Client: The target is the flagellar protein FliT from an unclassified Clostridium, and the binder is a nanobody, numbered sequentially along the chain shown.
Target: MTSLYEALKRFQDITKAIIHDLRGEEVDRLIDLLNERQQIIDAISNLKYSSMEFSLICEELCIMDLDKEATLLIKGNMNLVQNEIKKVQQAKNANYDYNSVFYKNIKLFDKQV
Starting binder, the first template: QVQLQESGGGLVQPGGSLTLSCAASGYTFGIVSMGWFRQAPGKENEGVAAILIKKGTTTYADSVKGRFTISRDNAKDTVYLRMNSLKPEDTAIYYCASFKKSPNGDTGEYYWGQGTQVTVSS

Predicted structure:
């Protein structure tokens, strides 16, 4: 069973990995990490929980601070990130909109703040 | 296993005050938060107040903000809910709850007390 805590813990782990990689300017697995994070956000949207539960767990796991740092690092490395998006889209011939993943991450936390 | 014991409920007039306490005992390692939920007859369980054990961060339902205060005794595994300016709408069974993470931190579970009745009536 995937609980809210388990989902946010996984979100924390993935976000820390994104931060670690971007601090080293490593983008090779970035798209995969962002896709996995999006799947967790989608799973959270299907869970039943109170805003009190969500805010307590987010505070305990520092979710908002980690997401803010990851977002700033993505923006600060935008050329590397955009080049990696183009490489992955070309290699997969994909219909996936990687910019919309970024938007969905922002909207989730705006709803809870 | 964690056991939670509530106390301090009772009958009080509108505008009055009560303080609830919840003592945690047993294996309390890994407790992340403690708090209070309430259930009035015919209504769903609702979160009232909670506190993060390590950080001390508190949160409240909108319906009780400014009237209720949650606190913790750092020397004890006990939390308190000071309820001021009580209204008939606050009448409910109040349950202490604790959220506890597993030893590796990957999962968590809620533990519940037996409940204490608070009745606000003339």
């Amino acid at each position: 069973m995937t609980s809210l805590y388990e989902a946010l813990k996984r979100f924390q782990d993935i976000t820390k990995a994104i931060i670690h990689d971007l601090r080293g300017e490593e983008v090779d697995r970035l798209i995969d990490l962002l896709n996995e994070r999006q799947q967790i956000i989608d799973a959270i949207s299907n869970l039943k929980y109170s805003s009190m539960e969500f805010s307590l767990i987010c505070e305990e796991l520092c979710i908002m601070d980690l997401d803010k740092e990851a977002t700033l690092l993505i923006k600060g490395n935008m050329n590397l990130v955009q080049n990696e998006i183009k490489k992955v889209q070309q290699a997969k011939n994909a219909n996936y909109d990687y910019n919309s993943v970024f938007y969905k991450n922002i909207k989730l936390f705006d709803k809870q703040v | 296993q964690v056991q939670l014991q509530e106390s301090g409920g009772g009958l009080v007039q509108p505008g009055g005050s009560l303080t609830l306490s919840c003592a945690a005992s047993g294996y309390t390692f890994g407790i992340v938060s403690m708090g209070w939920f309430r259930q009035a007859p015919g209504k769903e369980n609702e979160g009232v107040a909670a506190i993060l054990i390590k950080k001390g961060t508190t949160t409240y339902a909108d319906s009780v903000k400014g009237r209720f205060t949650i606190s913790r005794d750092n020397a004890k595994d006990t939390v308190y809910l000071r309820m001021n300016s009580l209204k008939p709408e606050d009448t409910a069974i109040y349950y202490c709850a604790s959220f506890k993470k597993s030893p590796n931190g990957d999962t968590g579970e809620y533990y519940w007390g037996q409940g204490t009745q608070v009745t606000v009536s003339s």
Binding effects here are judged on a computer, from a model's view of each interface; the structures are computed too, and nothing is measured.

Client: Take L52V+Y110L. In the template, Leu52 in CDR2 packs on the target's Leu56 and Glu59, while Tyr110 in CDR3 packs on the target's Glu53 and hydrogen-bonds to it. I hope you don't mind my asking, but does this pair reduce how well the binder holds onto the target?

Consultant: Yes, the predicted hold is greatly reduced, so the template stays as it is. The model finds no dependable placement for either new residue. Leucine at 110 cannot make tyrosine's side-chain hydrogen bond, which may contribute, but the pair doesn't show which mutation does the damage.

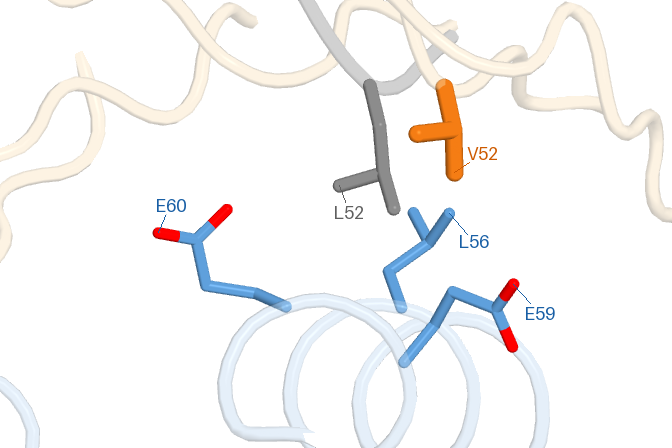
L52V, with the old side chain in gray, the new one in orange and the target's Leu56, Glu59 and Glu60 in blue. Throughout, dashed lines are the polar contacts of just the one model drawn; the text goes by what most predictions agree on, which may be fewer bonds.

Client: Next, L52D+K55T. Leu52 still covers the target's Leu56 and Glu59, and Lys55, also in CDR2, packs on Glu59 and hydrogen-bonds through its side chain to that residue's backbone. After both mutations, how well does this binder bind?

Consultant: Probably much less well than before, and the template is kept. Neither new residue gets a trustworthy position. A likely reason is charge: the pair adds an acid and removes a base beside the target's Glu59 and Glu60. The two effects can't be separated here.

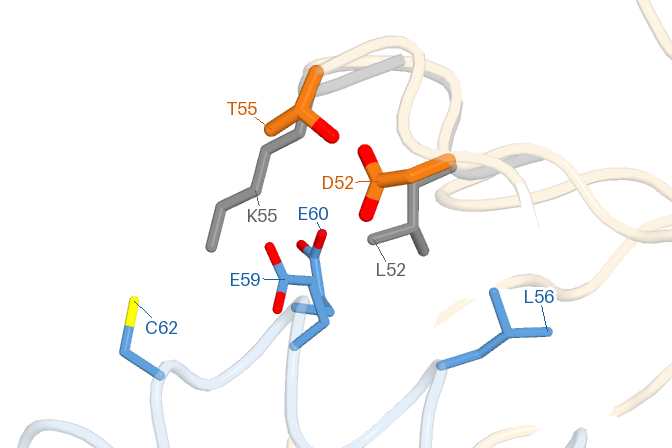
L52D and K55T laid onto the earlier design's pose, near the target's Leu56, Glu59, Glu60 and Cys62.

Client: Now a small one, G108A. Gly108 sits in CDR3 and only grazes the target's Tyr5. Tell me whether this mutation leaves the binder binding the target better or worse than the running best.

Consultant: Worse, and by a wide margin in the prediction; glycine stays. The model can't place Ala108 with confidence. The old contact is too slight to explain so large a drop. One added methyl may disturb the loop, but that is a guess.

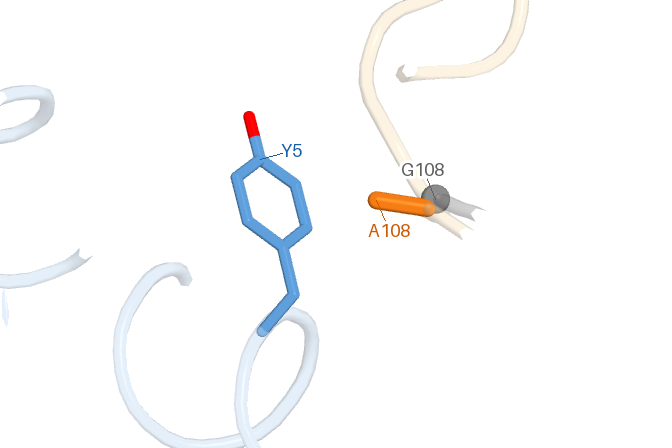
G108A beside the target's Tyr5.

Client: What about L52F+D106S? Leu52 has the contacts we've discussed, and Asp106 in CDR3 lies loosely near the target's Tyr5, Glu6 and Lys9. Say whether the pair raises binding.

Consultant: It doesn't; predicted binding falls sharply, and the template is unchanged. Neither Phe52 nor Ser106 has a reliable modelled position. Phenylalanine is greasy like leucine but larger, so it may not fit the same space. Losing the aspartate's charge could matter too, and the pair leaves that open.

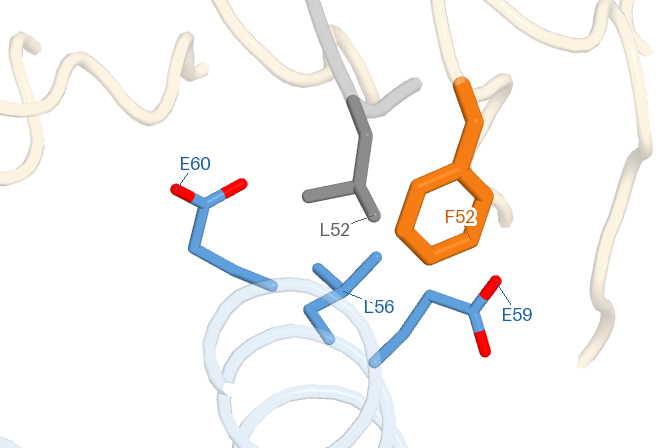
L52F near the target's Leu56, Glu59 and Glu60.

Client: Consider T59F. Thr59, in CDR2, packs on the target's Met52 and Leu56. Would this mutation be a step backward for this binder?

Consultant: No, a step forward: predicted binding improves, and T59F joins the template. Phe59 packs on the target's Ser55, Leu56 and Glu59, and nearby Lys55 gains a salt bridge with Glu59. The likely reason is that a large aromatic ring covers more of this partly greasy surface than a small threonine can.

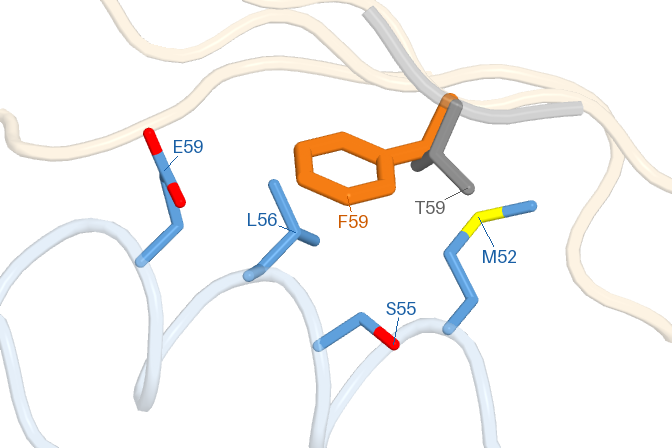
T59F against the target's Met52, Ser55, Leu56 and Glu59.

Client: With Phe59 in place, try K55R. Lys55 now packs on the target's Glu59, forms a salt bridge with it and hydrogen-bonds to its backbone. Would arginine strengthen how the binder grips the target?

Consultant: No, it is predicted to weaken the grip, so lysine stays. Arg55 keeps both the salt bridge and the hydrogen bond to the backbone of Glu59, but loses the packing on that residue. Positive charge alone therefore seems not to be enough; the bulkier arginine head may sit less snugly.

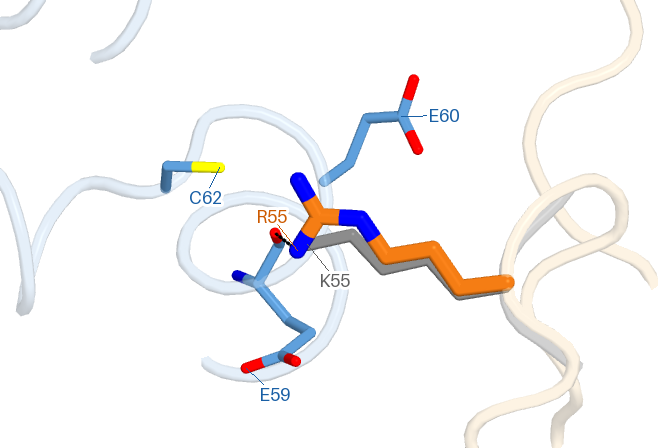
K55R near the target's Glu59, Glu60 and Cys62.

Client: Y110L on its own, then. Tyr110 hydrogen-bonds to the target's Glu53 in this template. Does the mutation reduce how well the binder holds on?

Consultant: Yes, the hold is predicted to be far weaker, and Tyr110 remains. Leu110 has no position the model trusts. This time the mutation stands alone, so the loss belongs to it. Leucine is greasy but has no hydroxyl to offer the acidic Glu53, which fits the result.

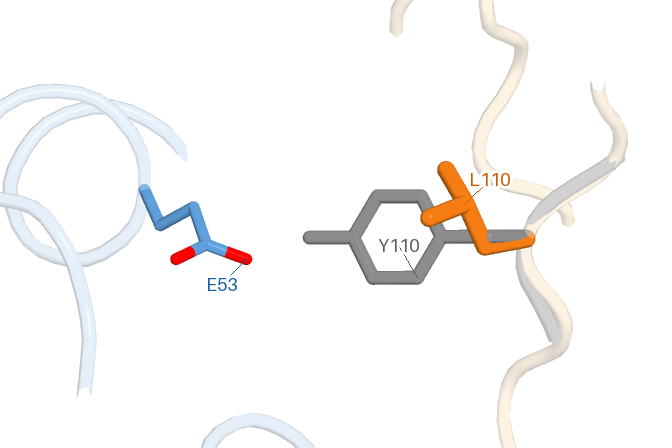
Y110L laid onto the earlier design's pose, near the target's Glu53.

Client: Two CDR3 mutations together: F99R+G105Y. Phe99 packs on the target's Tyr5, and Gly105 hydrogen-bonds to the same Tyr5 through its own backbone. After these, how well does this binder bind?

Consultant: Probably far less well than before, so neither is carried forward. Both new residues lack a confident placement. Arginine swaps a greasy ring for a charged chain, and tyrosine puts bulk where glycine has none; either could be to blame.

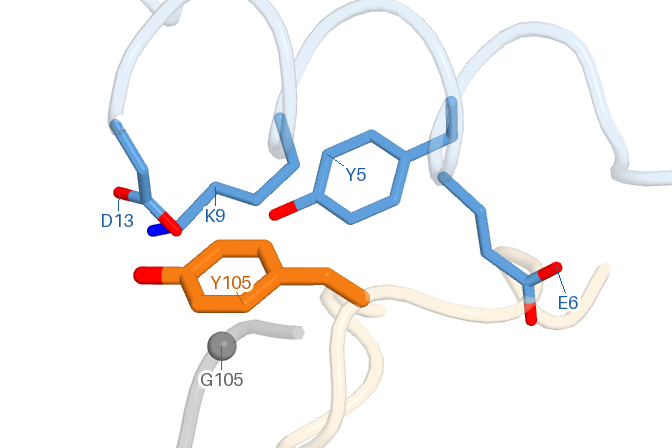
G105Y laid onto the earlier design's pose, near the target's Tyr5, Glu6, Lys9 and Asp13.

Client: Now D106Y+G108A. Asp106 forms a salt bridge with the target's Lys9 but lies close to Asp13, another acid. Gly108 still only grazes Tyr5. Is the mutant better or worse than the running best?

Consultant: Better, by prediction, and both mutations enter the template. Tyr106 packs on the target's Lys9 and Asp13 and hydrogen-bonds to Asp13, while Ala108 packs on Tyr5. Nearby, Ser33 gains packing on Leu56 and Phe99 on Ile57, though Ala50 loses Leu56 and Thr107 loses Glu6. Replacing an acid that faces Asp13 probably helps, but the credit belongs to the pair. G108A alone fares badly in the starting design, so its effect seems to depend on its surroundings.

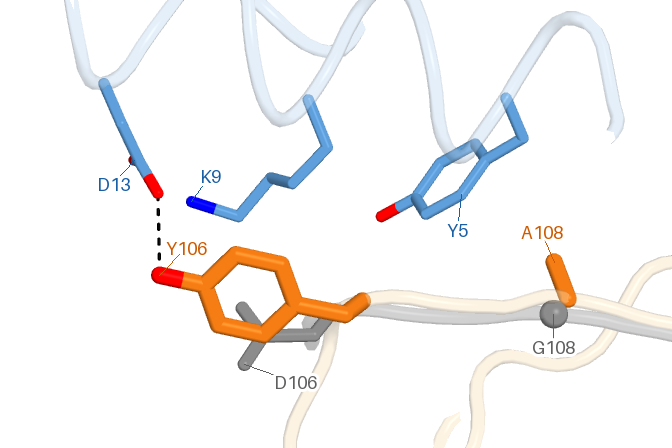
D106Y and G108A near the target's Tyr5, Lys9 and Asp13.

Client: Back to CDR2 with L52T. Leu52 now packs on the target's Leu56, Glu59 and Glu60. Say whether the mutation raises binding.

Consultant: It doesn't; it lowers predicted binding, and leucine stays. Thr52 packs on and hydrogen-bonds to Glu59, but gives up Leu56 and Glu60. Other residues partly compensate: Ala50 packs on Leu56, Lys54 forms a salt bridge with Glu60, and Thr57 hydrogen-bonds to Glu59. Against that, Lys55 loses its hydrogen bond to the backbone of Glu59, and Phe59 its packing there. The new polar contacts apparently don't repay the lost greasy cover.

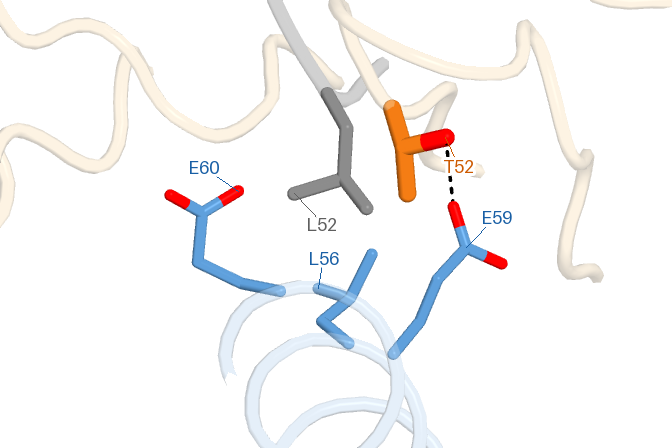
L52T near the target's Leu56, Glu59 and Glu60.

Client: Y106H next. Tyr106 packs on the target's Lys9 and Asp13 and hydrogen-bonds to Asp13. Would histidine be a step backward?

Consultant: Yes, predicted binding worsens, and Tyr106 is kept. His106 makes only loose contact with Tyr5, Glu6 and Lys9, and the hydrogen bond to Asp13 is gone. Histidine's smaller ring, without tyrosine's hydroxyl, probably reaches less of this patch.

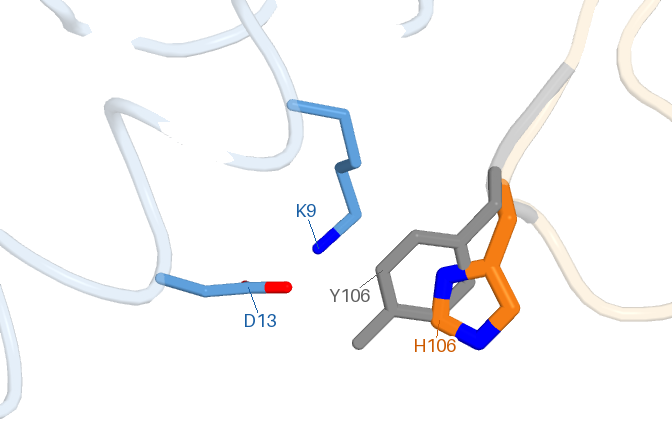
Y106H near the target's Lys9 and Asp13.

Client: And G105F? Gly105 now has only marginal contact with the target's Tyr5 and Lys9. Would phenylalanine strengthen the grip?

Consultant: No, it is predicted to weaken it badly, so glycine stays. Phe105 touches the target no more than glycine does. Lys101 gains packing on Tyr5 and Thr107 on Glu6, while Lys55 loses its packing on Glu59. These changes don't account for so large a fall; the bulky ring may upset the loop itself.

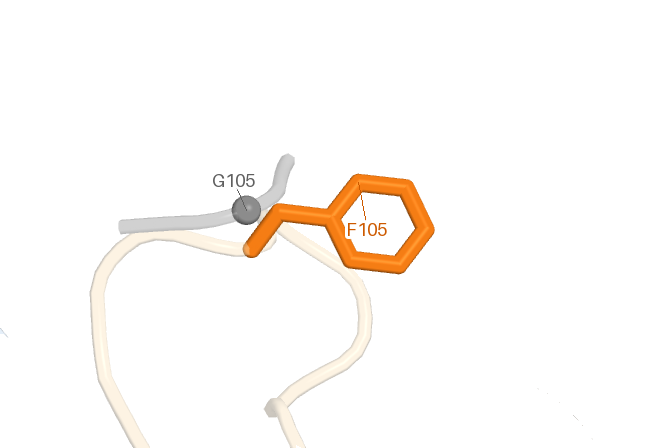
G105F, where no target residue is close enough to be drawn.

Client: Try F99Y, which adds a single hydroxyl. Phe99 packs on the target's Tyr5 and Ile57. Does this reduce the hold?

Consultant: Yes, the predicted hold is reduced, and phenylalanine stays. That is surprising from the contacts: Tyr99 keeps Tyr5 and Ile57 and adds packing and a hydrogen bond to Glu60. Ala50 also gains Leu56, and Lys101 gains Tyr5 and a salt bridge with Glu60. The one listed loss is Lys55's packing on Glu59. Perhaps the polar hydroxyl sits poorly in a greasy spot, but the contacts don't settle it.

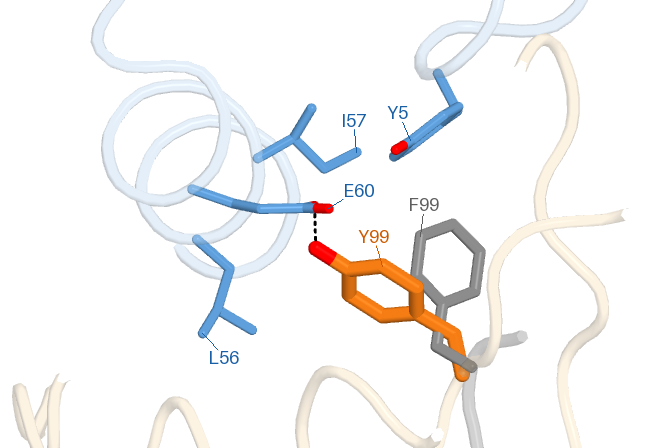
F99Y near the target's Tyr5, Leu56, Ile57 and Glu60.

Client: F59T+Y110T, please. Phe59 packs on the target's Met52, Ser55, Leu56 and Glu59; Tyr110 now only brushes Glu53. How well does the mutant bind?

Consultant: Probably far less well than before; the template keeps both aromatics. Neither threonine is placed with confidence. Two large rings give way to small side chains, so lost coverage is a fair suspicion, though the split between them is unknown.

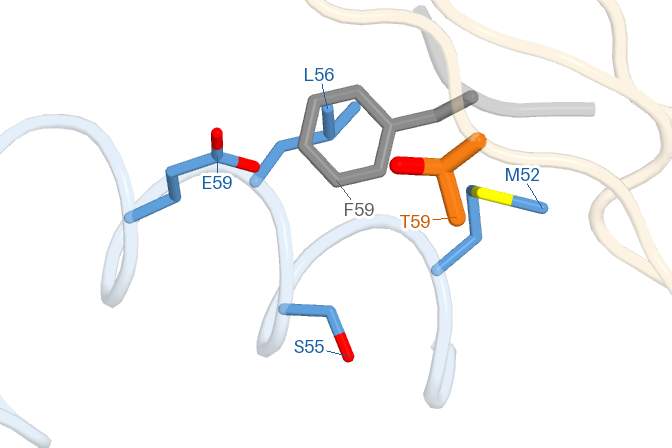
F59T near the target's Met52, Ser55, Leu56 and Glu59.

Client: Y110S alone, with the same light contact to the target's Glu53 beforehand. Better or worse than the running best?

Consultant: Worse, and markedly so in the prediction, so Tyr110 stays. Ser110 has no dependable modelled position. Serine does have a hydroxyl, so a hydroxyl alone seems insufficient; tyrosine's size probably matters as well. The template's faint contact with Glu53 doesn't explain the scale of the loss.

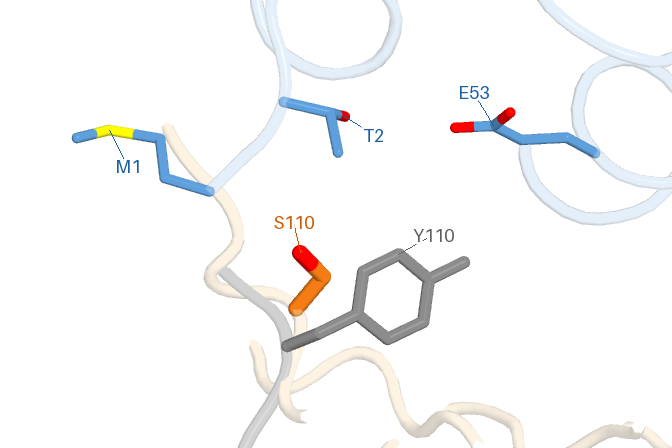
Y110S near the target's Met1, Thr2 and Glu53.

Client: Y106F removes just the hydroxyl from Tyr106, which packs on the target's Lys9 and Asp13 and hydrogen-bonds to Asp13. Does it raise binding?

Consultant: It doesn't; predicted binding drops steeply, and tyrosine is retained. Phe106 packs on Lys9 and Arg10 instead, without the hydrogen bond to Asp13, and Lys55 loses its packing on Glu59. The missing hydroxyl is the likeliest reason, since the ring itself is still there.

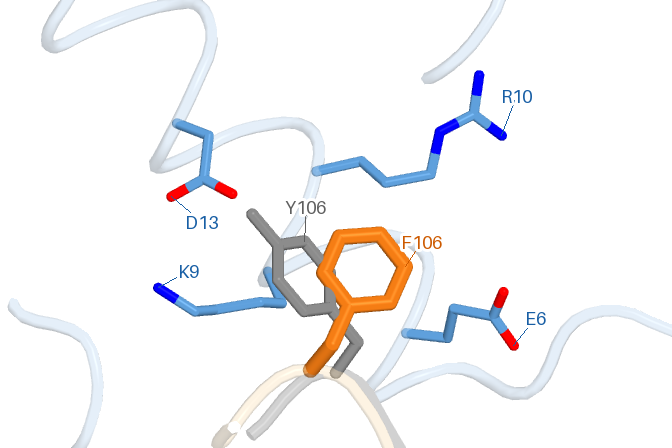
Y106F near the target's Glu6, Lys9, Arg10 and Asp13.

Client: So which design is the overall best?

Consultant: The template carrying T59F+D106Y+G108A, predicted to bind far better than the starting binder, with moderate confidence in its modelled interface.
Final binder: QVQLQESGGGLVQPGGSLTLSCAASGYTFGIVSMGWFRQAPGKENEGVAAILIKKGTTFYADSVKGRFTISRDNAKDTVYLRMNSLKPEDTAIYYCASFKKSPNGYTAEYYWGQGTQVTVSS

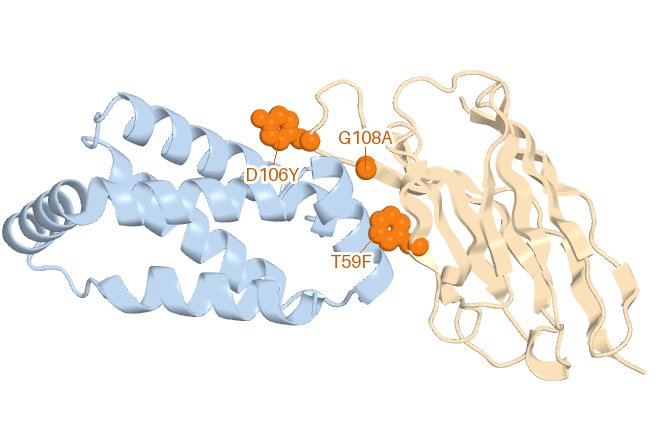
The whole final complex, with the target in pale blue, the binder in pale orange and the side chains that differ from the start as orange spheres.

Client: What does this target want from a binder?

Consultant: The predictions favor a greasy CDR2 center with a positive charge beside it. Leu52 covers the target's Leu56; threonine is worse there, and valine, aspartate and phenylalanine fail only in pairs, so their own effects are unproven. Position 59 wants a large aromatic over Met52, Ser55, Leu56 and Glu59. Position 55 wants lysine against Glu59, since even arginine costs binding.

In CDR3, keep Phe99 on Tyr5 and Ile57, and tyrosine at 106, where both ring and hydroxyl seem to serve Lys9 and Asp13. Keep Tyr110 too: leucine and serine each fail alone, even though its contact is modest. Leave 105 as glycine, as phenylalanine there is costly. Alanine at 108 is favored only alongside Tyr106 and Phe59, so test it in context. Above all, avoid placing acids near the target's Glu59, Glu60 and Asp13, and don't assume that extra contacts mean a better predicted grip.